Minibinder variants against a Microbacterium nuclease

The target was a nuclease from Microbacterium, possibly a single domain of it, with the sequence: MSRTISSTVHPIQRCMASANPAAWWDGLVSRVDGAEVSIVLLNGETVLVRVVGPTVDIAAGEPVGYHPVAELLSASAILTTARVA

The starting design was a 68-residue minibinder: QSVEEFFEEFLEELIETAEEYDLDIFEREERRIGRNLKRYKRKNGDSEAVRKIEKGVKKILKEIKKLN

Predicted starting complex, target first:
Amino acid sequence: MSRTISSTVHPIQRCMASANPAAWWDGLVSRVDGAEVSIVLLNGETVLVRVVGPTVDIAAGEPVGYHPVAELLSASAILTTARVA
Amino acid sequence: QSVEEFFEEFLEELIETAEEYDLDIFEREERRIGRNLKRYKRKNGDSEAVRKIEKGVKKILKEIKKLN
Repeated sequence: MSRTISSTVHPIQRCMASANPAAWWDGLVSRVDGAEVSIVLLNGETVLVRVVGPTVDIAAGEPVGYHPVAELLSASAILTTARVA
Repeated sequence: QSVEEFFEEFLEELIETAEEYDLDIFEREERRIGRNLKRYKRKNGDSEAVRKIEKGVKKILKEIKKLN
């Protein structure tokens, strides 16, 4: 399945995420407000991240992953840089 | 596949694509990743796997500097 990789994603972020797959946090989007994306993790905690660069088309209820070391937000259609707000 | 082999294959691909790199951006991202990895290590432990990852990131930065 192909997806768009945002131009804000630097190659070392992808390398870091691939080398440390255990660090991914899995969850569902609970809310999207412009560049801010709220994620409910599998453990019930909520994380707020801010997408860097162009606004992304990510919907509430969508499964996502967040890599806190590489600062990557991974969804079915896009991989993009996002930082904990 | 080992962490070292993964980083070496990734570095080889970067060199083969002849990508142009803004060294300032690369150094900024390396610093951010370094801080985040330290936090991850404090929460999850200082394992051999984490040490290999740290080494791989530093090696990539060194090689990218050579390309500039």

All structures and changes in binding described here were predicted by computer, not measured in the lab.

The first step put threonine in place of the binder's Ser47, and the complex was predicted to form less readily. Ser47 sat in a loop and made no consistent contact with the target, yet the variant could not be placed on the target reliably. The contacts did not explain the loss, and serine stayed.

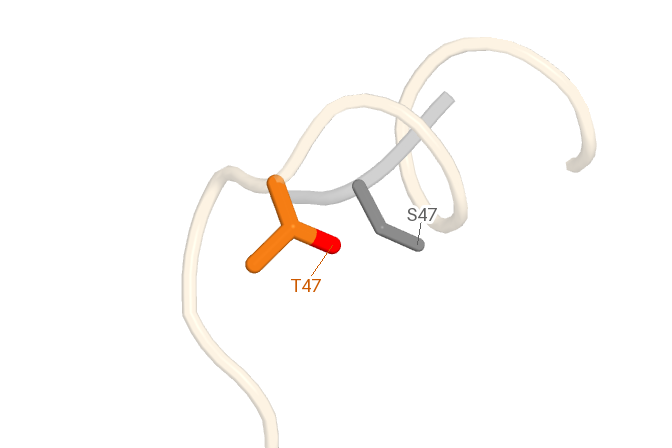
Threonine in place of Ser47, with the old side chain gray and the new one orange; target residues, blue in the close-ups, are too distant to appear here. Throughout, dashed lines are the polar contacts of just the one model drawn; the text counts only contacts that most of the models share.

Histidine in place of Tyr40, in the binder's second helix, was flagged in the prediction as probably far looser than the running best. Tyr40 had rested against the target's Ala23 and Val69, and with histidine no dependable binding position emerged. The smaller, more polar ring presumably covered this nonpolar patch poorly. Tyrosine was kept.

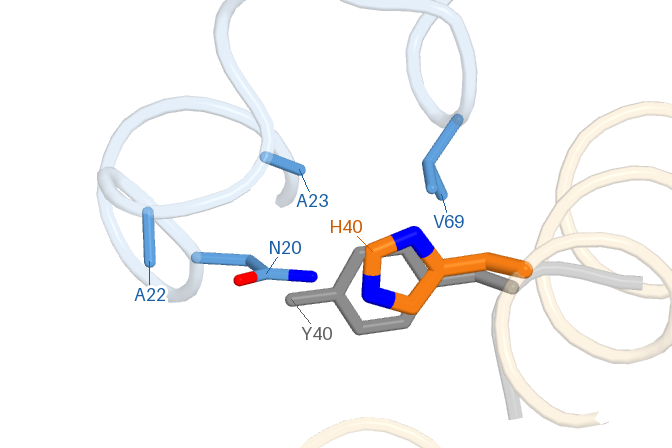
Histidine in place of Tyr40, beside the target's Asn20, Ala22, Ala23 and Val69.

Introduced together, tyrosine in place of Phe10 and histidine in place of Arg32 were a large setback for predicted binding. Phe10, in the binder's first helix, had lain against the target's Pro11 and Cys15. Arg32, in the second, had formed a salt bridge with the target's Glu71 while touching its like-charged Arg83. The variant had no clear placement. A hydroxyl on a nonpolar surface or the loss of the charge pair could each have been responsible, and both mutations were dropped.

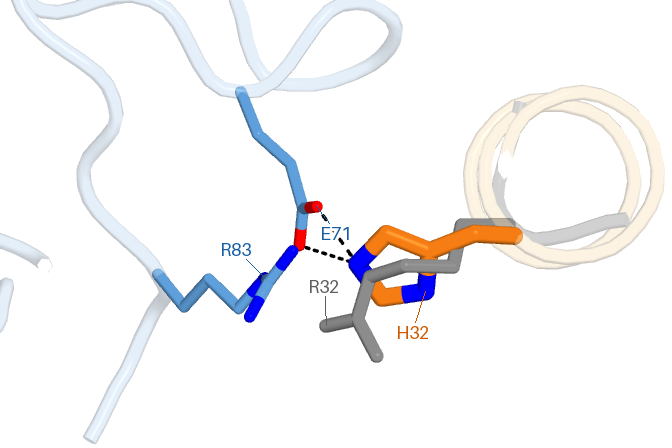
Histidine in place of Arg32, with the target's Glu71 and Arg83.

With histidine in place of Thr17, in the binder's first helix, modelled binding improved. Neither residue touched the target consistently, so the contacts offered no reason for the gain. This variant became the running best.

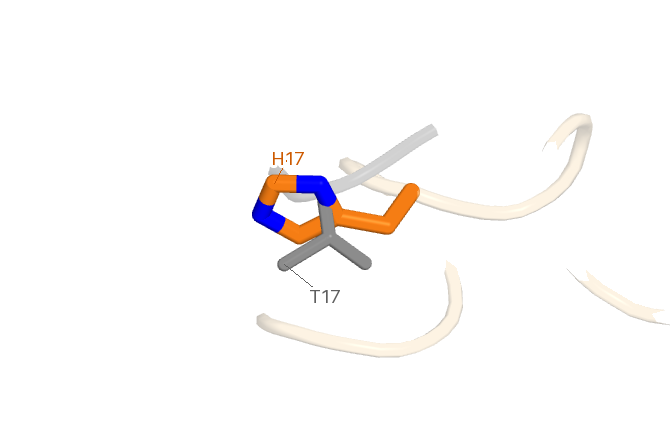
Histidine in place of Thr17, with no target residue near enough to be drawn.

Carrying phenylalanine in place of Asn36 and methionine in place of Ile53, the binder was expected to bind far worse than the running best. Asn36, in its second helix, had hydrogen-bonded to the backbone of the target's Val69 and touched both that residue and Glu71. Ile53, in the third helix, had met the target's Met16 and Asn20. No convincing complex was found for the variant. A phenylalanine side chain cannot make that hydrogen bond, which may have mattered, but the step did not separate the mutations. Neither was kept.

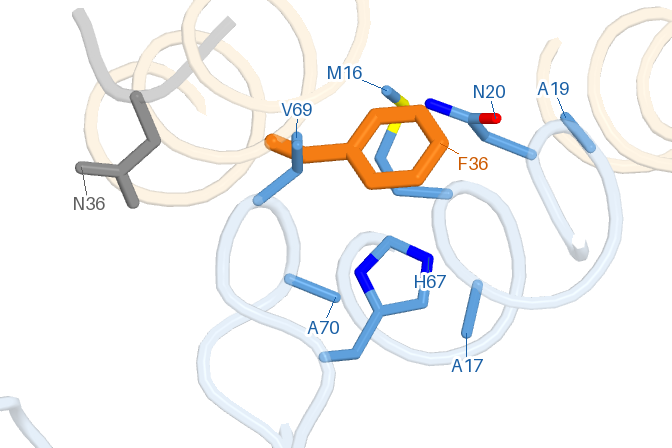
Phenylalanine in place of Asn36, among target residues including Met16, His67, Val69 and Ala70.

It seemed from the prediction that arginine in place of Phe6 and tryptophan in place of Arg32, when placed in the running best, were highly unfavorable to binding. Phe6, in the binder's first helix, had covered the target's Ser18 and Ala19, and Arg32 had paired with the target's Glu71. The variant's position on the target was uncertain. One mutation brought a charge to an uncharged patch and the other removed a charge from a salt bridge, so either might have done the harm. Both were discarded.

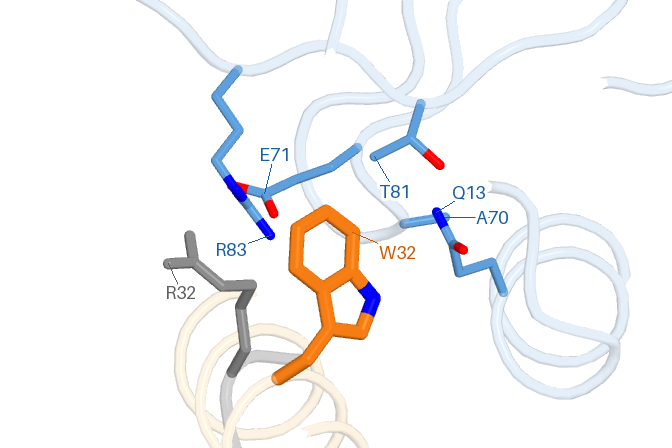
Tryptophan in place of Arg32, near target residues including Gln13, Glu71 and Arg83.

When the binder took threonine in place of Ile53, its complex with the target was predicted to form less readily. Threonine kept the contacts with the target's Met16 and Asn20 and added a hydrogen bond to Asn20. That bond was apparently not enough to make the exchange worthwhile, perhaps because polar groups must give up bonds to water in order to pair. Isoleucine remained in the running best.

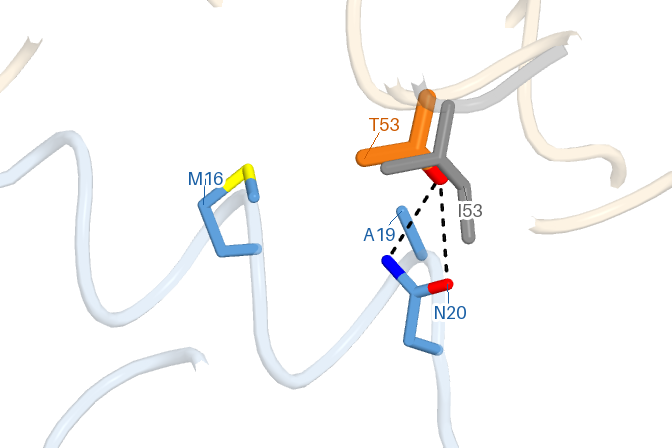
Threonine in place of Ile53, with the target's Met16, Ala19 and Asn20.

Tryptophan in place of Phe26, in the binder's second helix, was flagged as probably indistinguishable from the running best in computed binding. Phenylalanine had touched the target's His10 and Ile12, whereas tryptophan reached only His10. Elsewhere, the binder's Leu14 gained contact with the target's Pro11 and Cys15, and the binder's Tyr21 with the target's His10. The changes may have balanced out, or an aromatic ring against His10 may have been sufficient. The mutation was not carried forward.

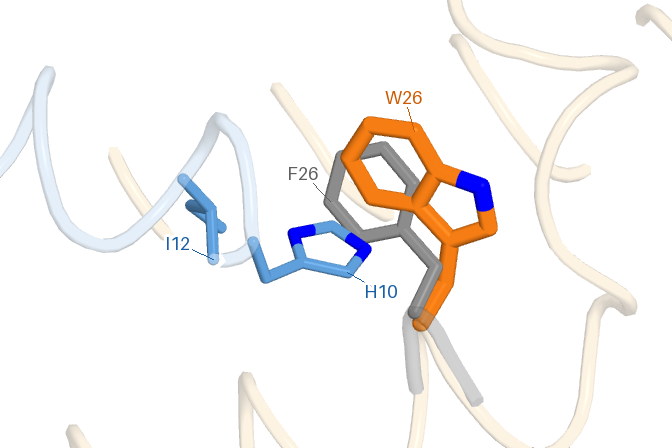
Tryptophan in place of Phe26, beside the target's His10 and Ile12.

Introduced at the same position, threonine in place of Phe26 was a severe setback for modelled binding. Where the ring had met the target's His10 and Ile12 there was now a short polar side chain, and the binder could no longer be positioned with confidence. Since tryptophan had been tolerated, the site probably needed a large or aromatic residue. Phenylalanine stayed.

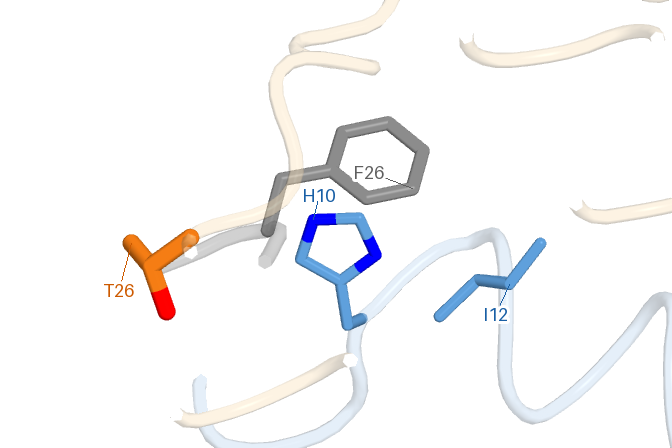
Threonine in place of Phe26, beside the target's His10 and Ile12.

As for proline in place of the binder's Ile33, predicted binding suffered greatly. Ile33 had nestled against the target's Ile12 and Met16 from the middle of the second helix, and the variant yielded no reliable complex. Proline lacks the backbone amide hydrogen that a helix relies on, so it likely disturbed the helix as well as the hydrophobic contact. It was rejected.

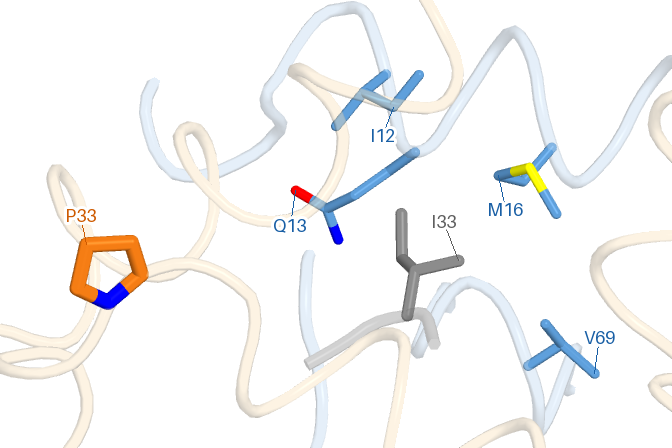
Proline in place of Ile33, with the target's Ile12, Gln13, Met16 and Val69.

Carrying serine in place of Tyr40, the binder was computed to bind far worse than the running best. As with histidine, no trustworthy placement resulted. Serine was probably too short to span the target's Ala23 and Val69, and the two results together suggested a need for a large, mostly nonpolar side chain. Tyrosine was again retained.

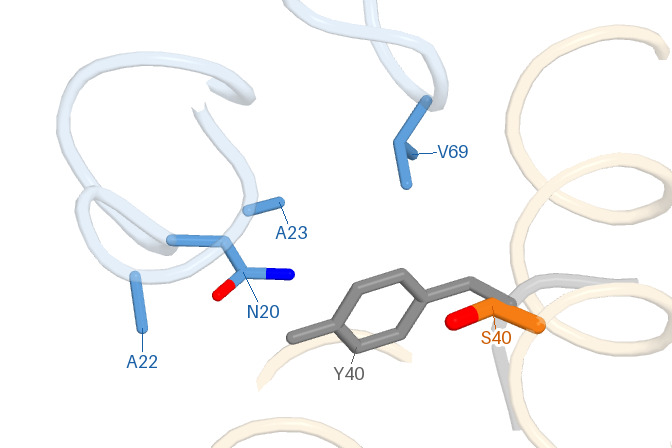
Serine in place of Tyr40, near the target's Asn20, Ala22, Ala23 and Val69.

Glutamate in place of Ile25, when placed in the running best, appeared favorable to predicted binding. Isoleucine, early in the binder's second helix, had only grazed the target's His10, while glutamate settled against it. A longer, polar side chain may have suited the histidine better, although no hydrogen bond or salt bridge was seen. Glu25 joined His17 in the running best.

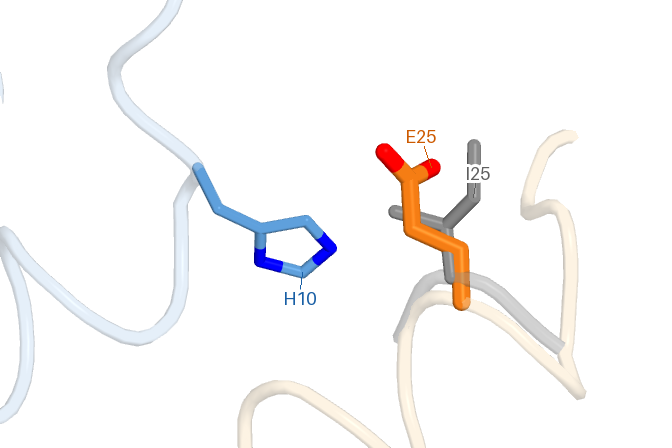
Glutamate in place of Ile25, with the target's His10.

When the binder took tyrosine in place of Phe6 and phenylalanine in place of Ile53, the complex was expected to form less readily. On the target, Tyr6 still reached Ser18 but lost Ala19, and Phe53 still reached Met16 but lost Asn20. The binder's Tyr21 picked up a contact with the target's Pro11. Both replacements were bulkier yet touched less, which hinted at a poorer fit, though neither could be blamed alone. The pair was dropped.

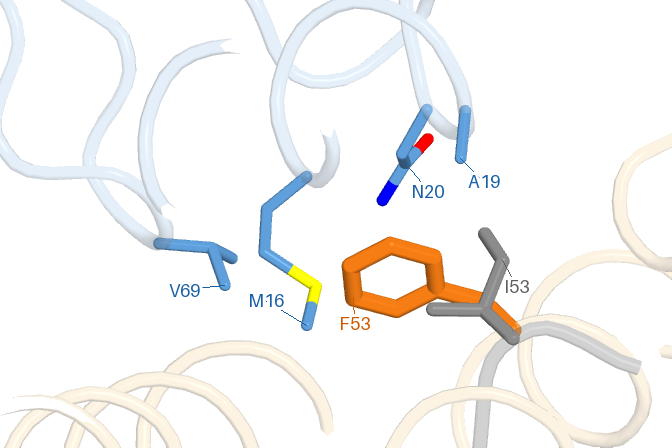
Phenylalanine in place of Ile53, with the target's Met16, Ala19, Asn20 and Val69.

Leucine in place of Arg32 with valine in place of Leu37, both in the binder's second helix, was flagged in the prediction as probably much looser than the running best. Leu32 had no salt bridge to the target's Glu71 and only brushed its Arg83. Val37 hardly reached the target's Val69, against which leucine had rested. The binder shifted, and its Ile33 and Ile53 lost the target's Ile12 and Met16, respectively. Its Tyr21 and Arg39 now touched the target's Pro11 and Val84, and its Asn36 hydrogen-bonded to the target's Glu71. The shorter side chains together seemed to anchor the helix less well, and neither was kept.

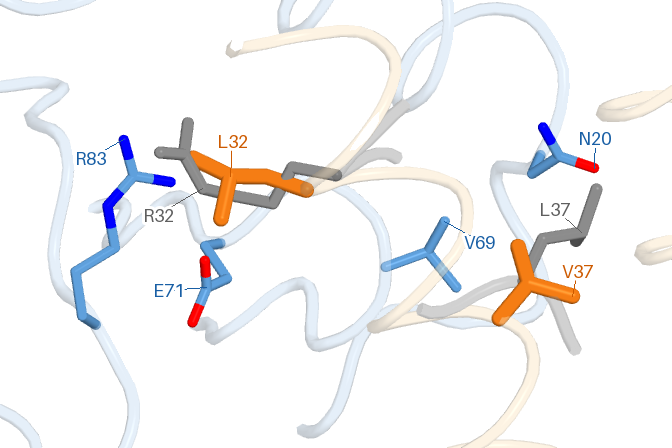
Leucine in place of Arg32 and valine in place of Leu37, with the target's Asn20, Val69, Glu71 and Arg83.

Introduced into the binder together, isoleucine in place of Phe6 and serine in place of Ile53 were an improvement for modelled binding. Ile6 kept the target's Ser18 and Ala19 and also reached Cys15. Ser53 touched the target's Met16 and hydrogen-bonded to its Asn20. The binder's Val3, Phe7 and Ile33 gained contacts with the target's Ala19, Met16 and Val69, respectively, while the binder's Phe26 and Ile33 lost the target's Ile12. The smaller side chains may have let the binder settle closer to the target's helix. Threonine had also bonded to Asn20 and fared worse, so that bond alone was an unlikely explanation. Both mutations entered the running best, with the credit belonging to the pair.

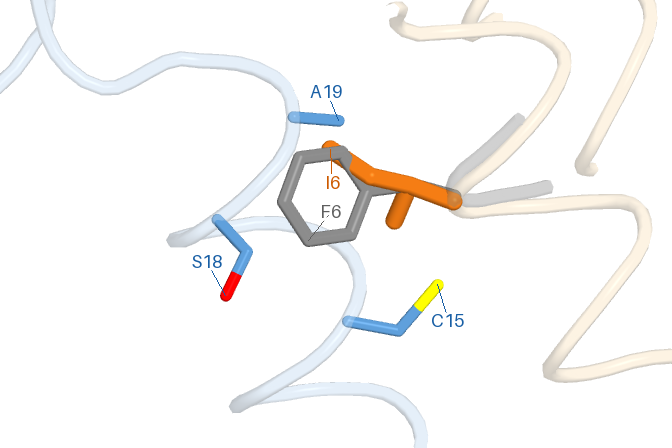
Isoleucine in place of Phe6, beside the target's Cys15, Ser18 and Ala19.

With asparagine in place of the binder's Ile33, computed binding suffered badly. Isoleucine had by now been lying against the target's Met16, Val69 and Ala70, and asparagine held only Met16. The binder's Phe10 and Glu30 also lost the target's Ile12, although its Glu25 regained contact with the target's His10. A polar amide was presumably a poor match for this hydrophobic center of the interface. Isoleucine stayed.

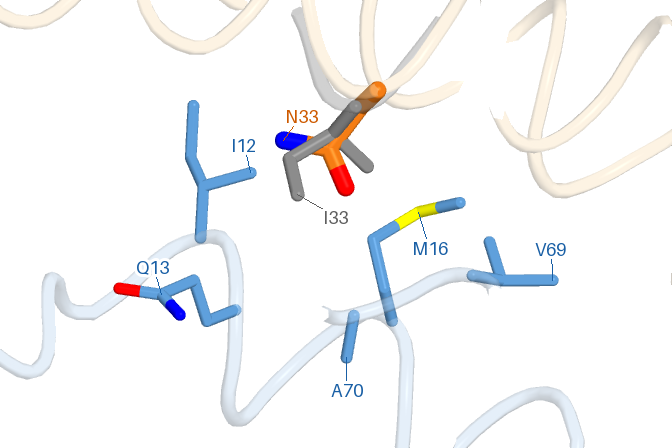
Asparagine in place of Ile33, among the target's Ile12, Gln13, Met16, Val69 and Ala70.

Carrying valine in place of Ala49, in its third helix, the binder was predicted to bind much like the running best. Alanine had only skimmed the target's Ala19 and Asn20, and valine made fuller contact with Asn20. The binder's Ile33 gained the target's Gln13, but its Val3 and Leu37 lost the target's Ala19 and Met16. These changes plausibly cancelled, and alanine was kept.

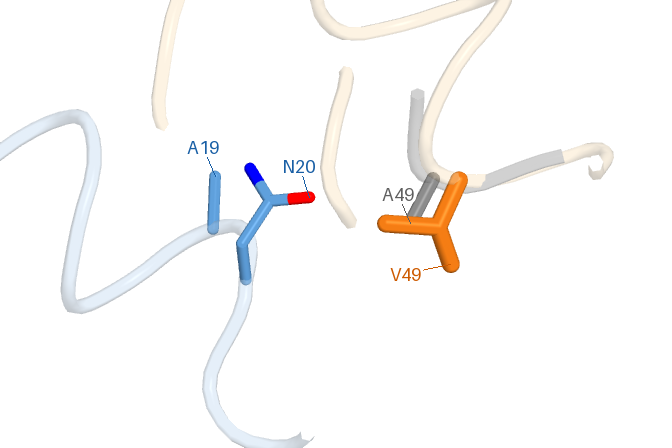
Valine in place of Ala49, with the target's Ala19 and Asn20.

The best design overall carried Ile6, His17, Glu25 and Ser53. It had a confidently modelled interface and was predicted to bind far better than the starting design. Its sequence was: QSVEEIFEEFLEELIEHAEEYDLDEFEREERRIGRNLKRYKRKNGDSEAVRKSEKGVKKILKEIKKLN

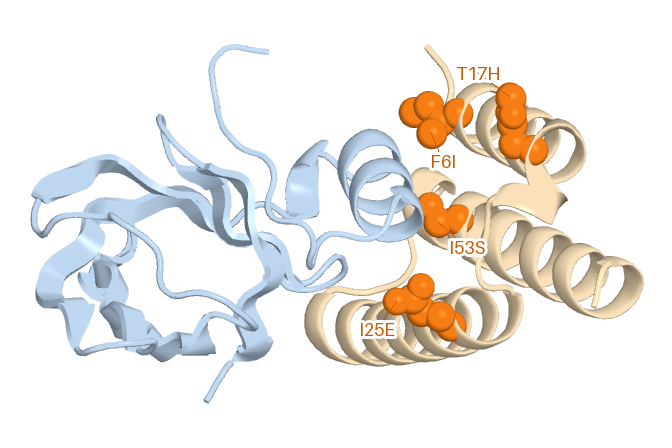
The whole final complex, with the target pale blue, the binder pale orange and the side chains that differ from the start shown as orange spheres.

The predictions favored a binder that laid nonpolar side chains along the target's helical stretch from Pro11 to Ala19 and over its loop at Val69. The binder's Val3, Ile6, Phe7 and Phe10 covered the helix, its Ile33 and Leu37 bridged the target's Met16 and Val69, and its Tyr40 spanned the target's Val69 and Ala23. The clearest evidence, from single mutations, was for a hydrophobic, helix-compatible residue at binder position 33 and large rings at 26 and 40. Glutamate was preferred to isoleucine at 25, near the target's His10, and histidine to threonine at 17 for no visible reason. Isoleucine at 6 and serine at 53 were favored as a pair. The binder's Asn36, bonded to the backbone of the target's Val69, and its Arg32, beside the target's Glu71, also looked worth keeping, though like its Phe10 and Leu37 they were changed only in pairs.

The predictions went against small or more polar residues at binder positions 26, 33 and 40, proline within the second helix, and threonine at 47 or 53. They also disfavored enlarging positions 6 and 53 together, and every pair of mutations that removed Arg32. An added contact or hydrogen bond was not in itself a sign of better predicted binding.